The target is a HicB-like antitoxin of toxin-antitoxin system domain-containing protein.

Target sequence: MKKDYYVYPAILEKSSDGYGIYFPDLPGCISFADTQEDALKEGREALGLHLSGIEEDNDSIPNPTPIEHIKLEQGEYAILIDVWMPPLRRKDTTVYKRKNVTLPSWLEEYASKQDVNFSEILAKALKQHLGLKDKKNTP

Starting nanobody, numbered sequentially along the chain: QLQLVESGGGLVQAGGSMRLSCAASGTFEIISMGWHRQAPGKQRELVAKILGRYTRYDDSVKGRFTISRDNTKNTVYLQMNSLKVEDTAVYYCAARAWGDPINTYWGQGTQVTVSS

All structures and outcomes here are computed predictions, not measurements.

Is the Tyr54Leu version a better binder than the starting design? Yes, it is predicted to be better. In the binder's CDR2, Tyr54 lies against the target's Ser15, Asp17, Gly18 and Phe32. Leucine keeps most of that patch and also reaches target Tyr19, which suggests that a compact hydrophobic side chain fits here more easily than a ring. This design becomes the baseline.

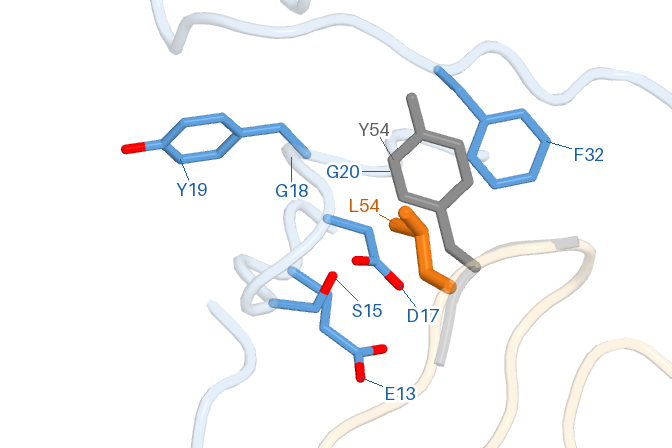
Tyr54Leu near target Asp17, Gly18, Tyr19 and Phe32, with the old side chain gray, the new one orange and target residues blue. These views use one predicted model apiece and draw its polar contacts as dashes; the text counts only contacts that most of the models share.

Does Ile31Arg turn the baseline into a better or a worse binder? A far worse one, by prediction. Ile31, in CDR1, rests against the target's Tyr22 and Pro24, whereas the arginine variant cannot be placed reliably on the target. A long, charged side chain probably suits these rings poorly. The baseline keeps isoleucine.

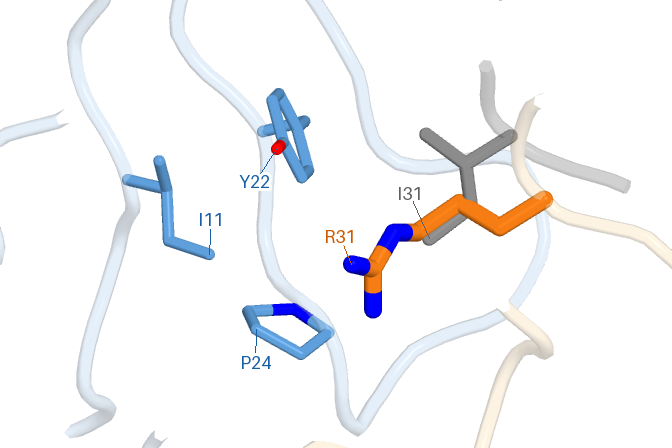
Ile31Arg beside target Ile11, Tyr22 and Pro24.

Does Ile31Val/Thr55Arg gain or lose affinity compared with the baseline? It gains predicted affinity. The smaller Val31 still meets target Tyr22, though no longer Pro24. In CDR2, Thr55 only grazes the target's Ser15, Ser16 and Asp17, while Arg55 forms backbone hydrogen bonds to Ser15 and Asp17. This design alone cannot tell us which substitution matters, and both enter the baseline.

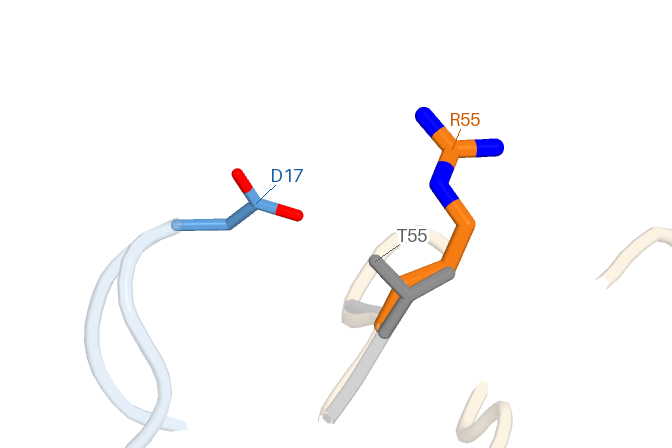
Thr55Arg beside target Asp17.

How would Arg55Thr change the binder's engagement with the target? It leaves modelled engagement about the same. The restored threonine keeps the backbone hydrogen bond to target Ser15 and also hydrogen-bonds to Asp17. Since Val31 is still present, the previous gain most likely comes from Ile31Val, although the contacts do not show why. The baseline retains Arg55.

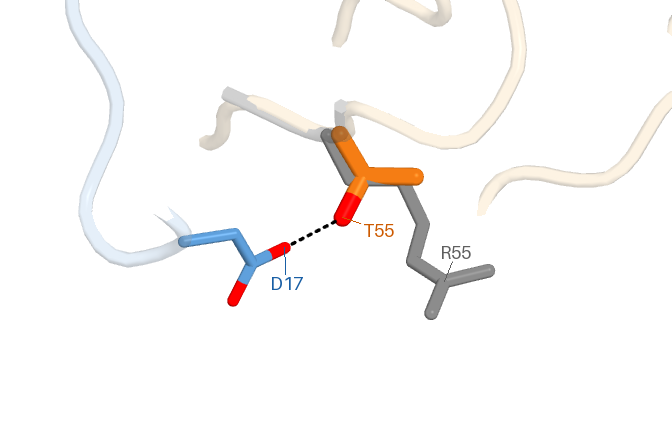
Arg55Thr beside target Asp17.

Would the Leu54Trp version bind better than the baseline? No, it is predicted to be a poorer binder. In the current baseline, Leu54 nestles among the target's Glu13, Ser15, Asp17, Gly18, Tyr19 and Phe32. Tryptophan loses the stretch from Asp17 to Tyr19. Elsewhere, binder Leu51 gains contact with target Phe32 and binder Lys62 hydrogen-bonds to target Ser16, but binder Arg53 and Trp98 lose target Phe32 and Ile30, respectively. As with tyrosine, a bulky ring seems to fit less well, so leucine stays.

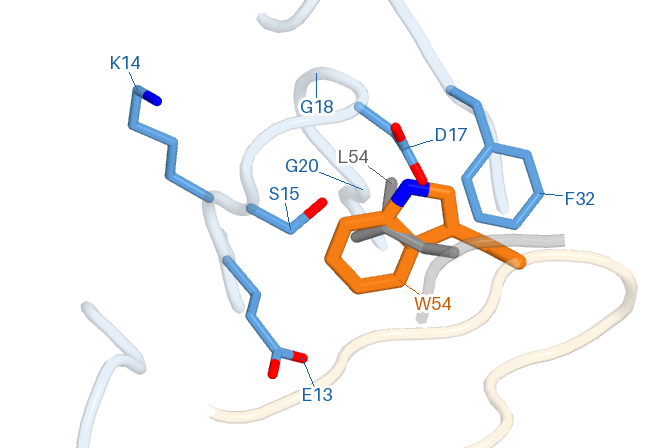
Leu54Trp among target Glu13, Ser15, Asp17, Gly18 and Phe32.

Does Arg55Leu make for a better or a worse binder? Neither; it stays comparable in the prediction. Leucine drops the bond to target Asp17 but keeps the backbone hydrogen bond to Ser15. Threonine, arginine and leucine all serve about equally, plausibly because a backbone bond asks little of the side chain. The baseline is unchanged.

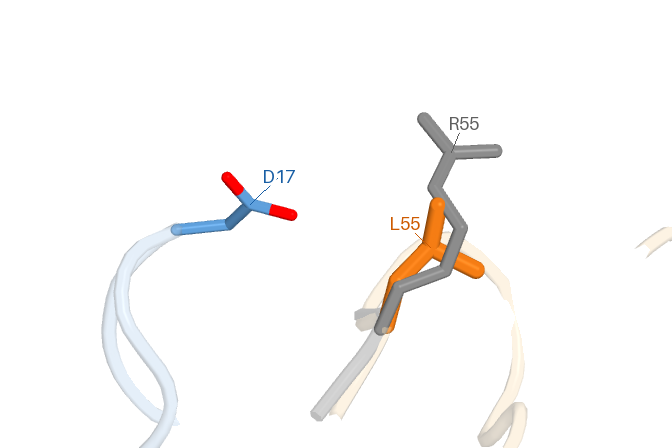
Arg55Leu next to target Asp17.

Is affinity gained or lost with Arg96Lys? Neither; predicted affinity is roughly conserved. Arg96, in CDR3, hydrogen-bonds to the backbone of target Lys71, lies against Glu73 and forms salt bridges with Glu73 and Glu76. Lysine keeps the hydrogen bond and the packing without the salt bridges, so those bridges appear dispensable in this setting. Arg96 remains in the baseline.

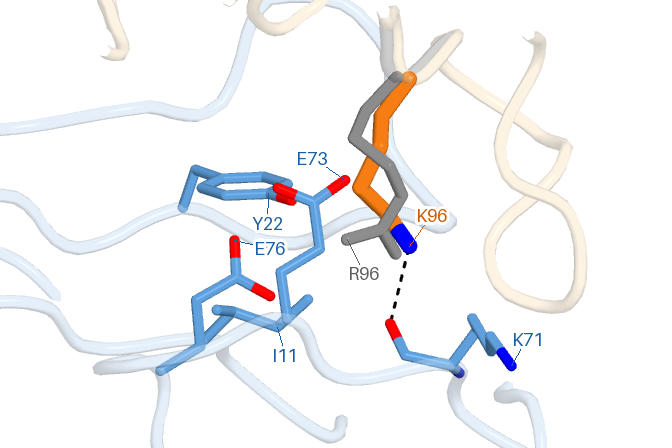
Arg96Lys near target Lys71, Glu73 and Glu76.

What does Lys49Asn do to engagement with the target? It strengthens the computed engagement. Lys49, in CDR2, forms salt bridges with the target's Glu13, Glu73 and Glu76, while asparagine hardly reaches Glu13. Elsewhere, the binder's framework residue Leu46 gains packing and a backbone hydrogen bond with target Gln74. Binder Thr104 also settles against target Glu73, which binder Arg96 releases. The shorter, neutral side chain may let the binder seat itself in a way that outweighs the lost charge pairs. This design is the new baseline.

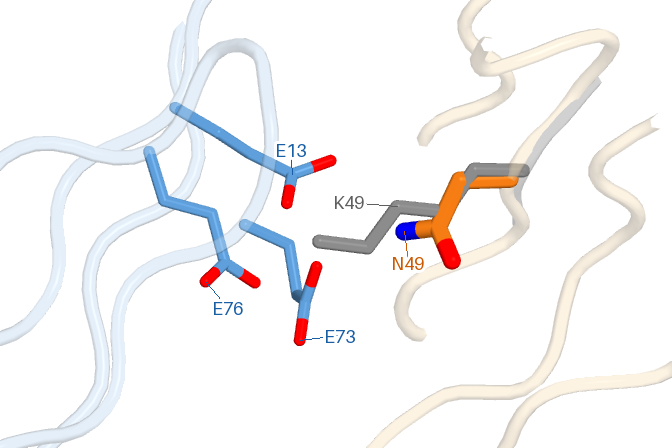
Lys49Asn near target Glu13, Glu73 and Glu76.

Is the Arg53Lys version a better binder than this baseline? No, they are predicted to be on par. Arg53, in CDR2, leans on target Phe32, and lysine only brushes it. Loosening that contact seems to cost little, at least when the side chain remains long and positive. The baseline keeps Arg53.

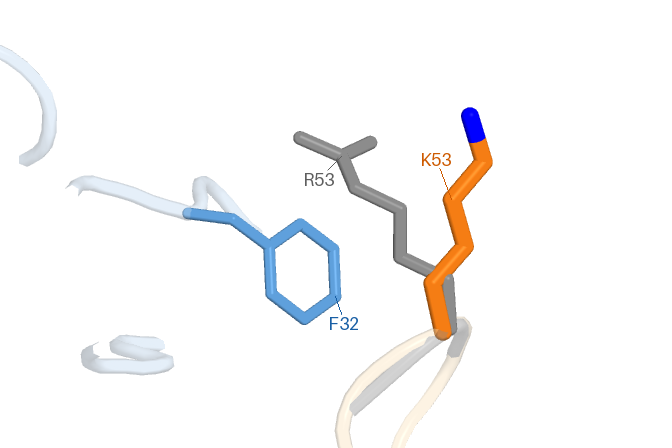
Arg53Lys beside target Phe32.

Would Arg53Tyr/Leu54Lys give a better or a worse binder? A much worse binder is predicted. Tyr53 meets target Phe32, as arginine does. Lys54 keeps Phe32 and gains a salt bridge and a hydrogen bond with target Asp17, but gives up leucine's contacts with Glu13, Ser15, Gly18 and Tyr19. Binder Trp98 also loses target Phe23. A charge pair may be poor compensation for broad packing, but neither substitution is tested alone, so the cause remains uncertain. Neither is carried forward.

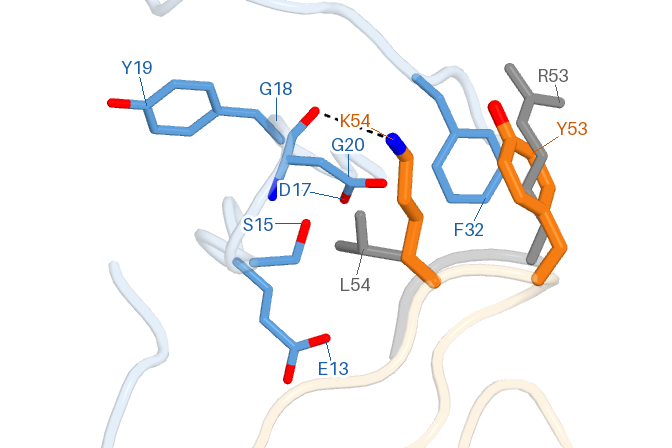
Arg53Tyr/Leu54Lys near target Ser15, Asp17, Tyr19 and Phe32.

Does the Gly52Val variant gain or lose affinity? Neither; its expected affinity is about the same. Gly52, in CDR2, sits at the edge of contact with target Phe32, and valine supplies a side chain that rests on the ring. There appears to be room for it, yet an added contact need not bring a benefit. Glycine stays.

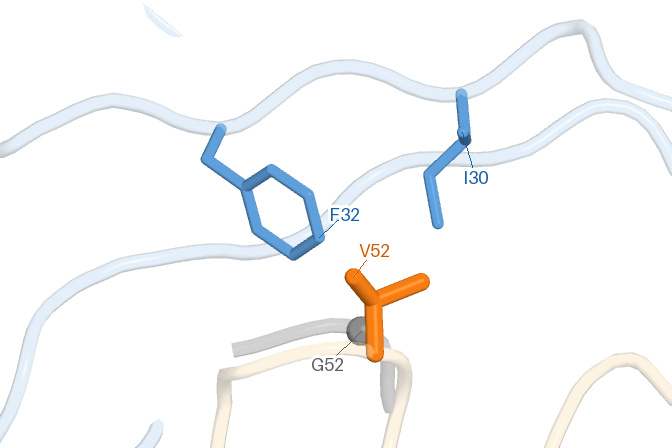
Gly52Val near target Ile30 and Phe32.

How would Arg96Asn affect engagement? It greatly weakens predicted engagement. In the baseline, Arg96 hydrogen-bonds to the backbone of target Lys71 and forms a salt bridge with Glu76. With asparagine, no dependable model of the complex emerges. Since lysine is tolerated in an earlier baseline, asparagine probably lacks the necessary reach, positive charge or both. The substitution is dropped.

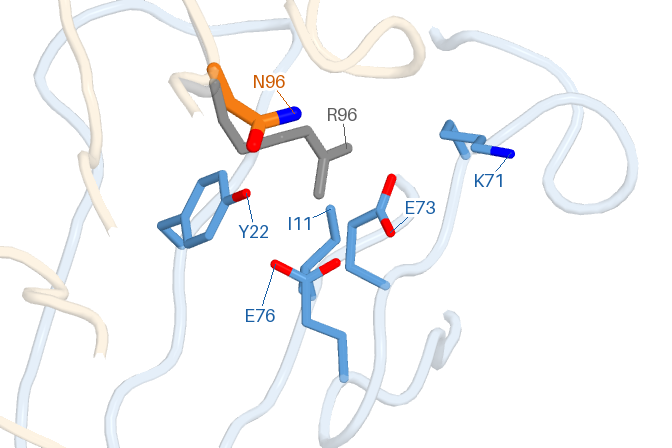
Arg96Asn laid onto the baseline's pose, near target Lys71, Glu73 and Glu76.

Does the Pro101Val version improve on the baseline? No, it is modelled as a poorer binder. Pro101, in CDR3, sits against the target's Pro24, Thr65 and Ile70, and its backbone hydrogen-bonds to that of Lys71. Valine preserves all of this, so the contacts do not explain the result. Proline's ring restricts the backbone and may hold the loop in a useful shape. Pro101 is retained.

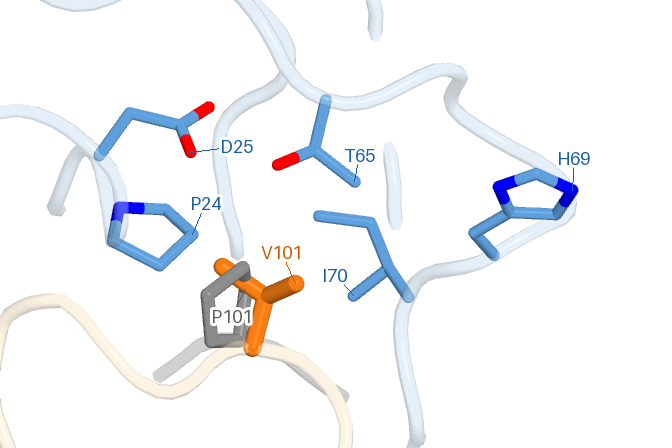
Pro101Val among target Pro24, Thr65 and Ile70.

Is the binder better or worse with Trp98Gly/Gly99Ile? Far worse, according to the prediction. In CDR3, Trp98 spreads across the target from Tyr22 to Pro24 and from Leu26 to Ile30, while binder Gly99 bonds backbone to backbone with target Pro24. Gly98 merely skims target Pro27, and Ile99 makes no consistent contact. Further along, binder Pro101 loses target Thr65 and its bond to Lys71, binder Ile102 moves from target His69 to Thr65 and Ile70, and binder Asn103 hydrogen-bonds to target Lys71. Removing the broad ring, replacing the flexible glycine or both could be responsible. The baseline stands.

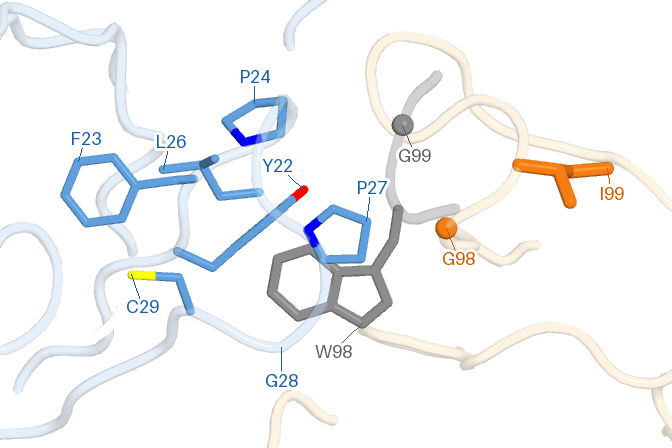
Trp98Gly/Gly99Ile against target Tyr22, Phe23, Pro24 and Leu26 through Cys29.

Does Arg96Leu gain or lose affinity relative to the baseline? It loses a great deal of predicted affinity. Leucine's side chain can supply neither arginine's hydrogen bond to the target's Lys71 backbone nor its salt bridge with Glu76, and the variant finds no trustworthy placement. Taken with the lysine and asparagine results, this suggests a need for a long, positive hydrogen-bond donor. Arg96 stays.

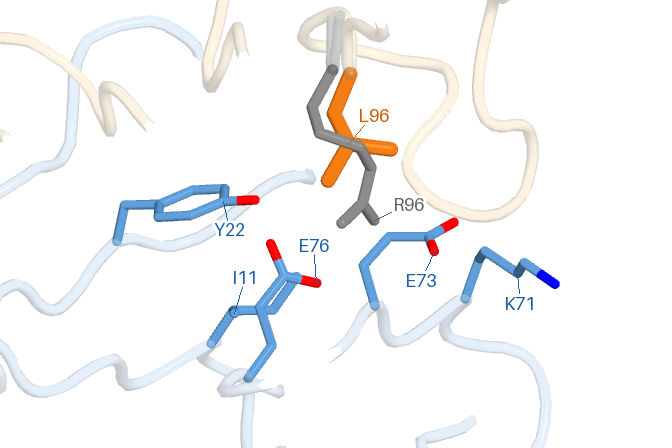
Arg96Leu laid onto the baseline's pose, near target Lys71, Glu73 and Glu76.

The best design overall carries Ile31Val/Lys49Asn/Tyr54Leu/Thr55Arg and is predicted to bind far better than the starting nanobody.

Its sequence: QLQLVESGGGLVQAGGSMRLSCAASGTFEIVSMGWHRQAPGKQRELVANILGRLRRYDDSVKGRFTISRDNTKNTVYLQMNSLKVEDTAVYYCAARAWGDPINTYWGQGTQVTVSS

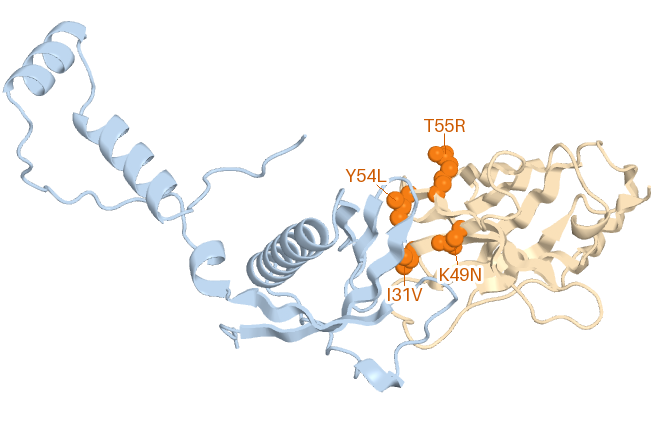
The whole final complex, with the target pale blue, the binder pale orange and the side chains that differ from the start as orange spheres.

Against this target, the predictions favor a CDR3 that keeps Trp98 over the target surface from Tyr22 to Ile30 and Gly99 bonded to target Pro24, although these two are only tested together. They also favor proline over valine at binder position 101, and a long, positive side chain at 96 that reaches the backbone of target Lys71. In the binder's other loops, they prefer modest hydrophobic residues: valine at 31 against target Tyr22, and leucine at 54 between target Phe32 and the segment around Asp17. At binder position 49, short, neutral asparagine is preferred to lysine despite the nearby target glutamates.

Binder positions 52 and 55 tolerate the alternatives tried, and 53 accepts lysine. The changes to avoid in the binder, on these predictions, are arginine at 31, bulky aromatics at 54, shorter neutral residues at 96, and the pairs Arg53Tyr/Leu54Lys and Trp98Gly/Gly99Ile.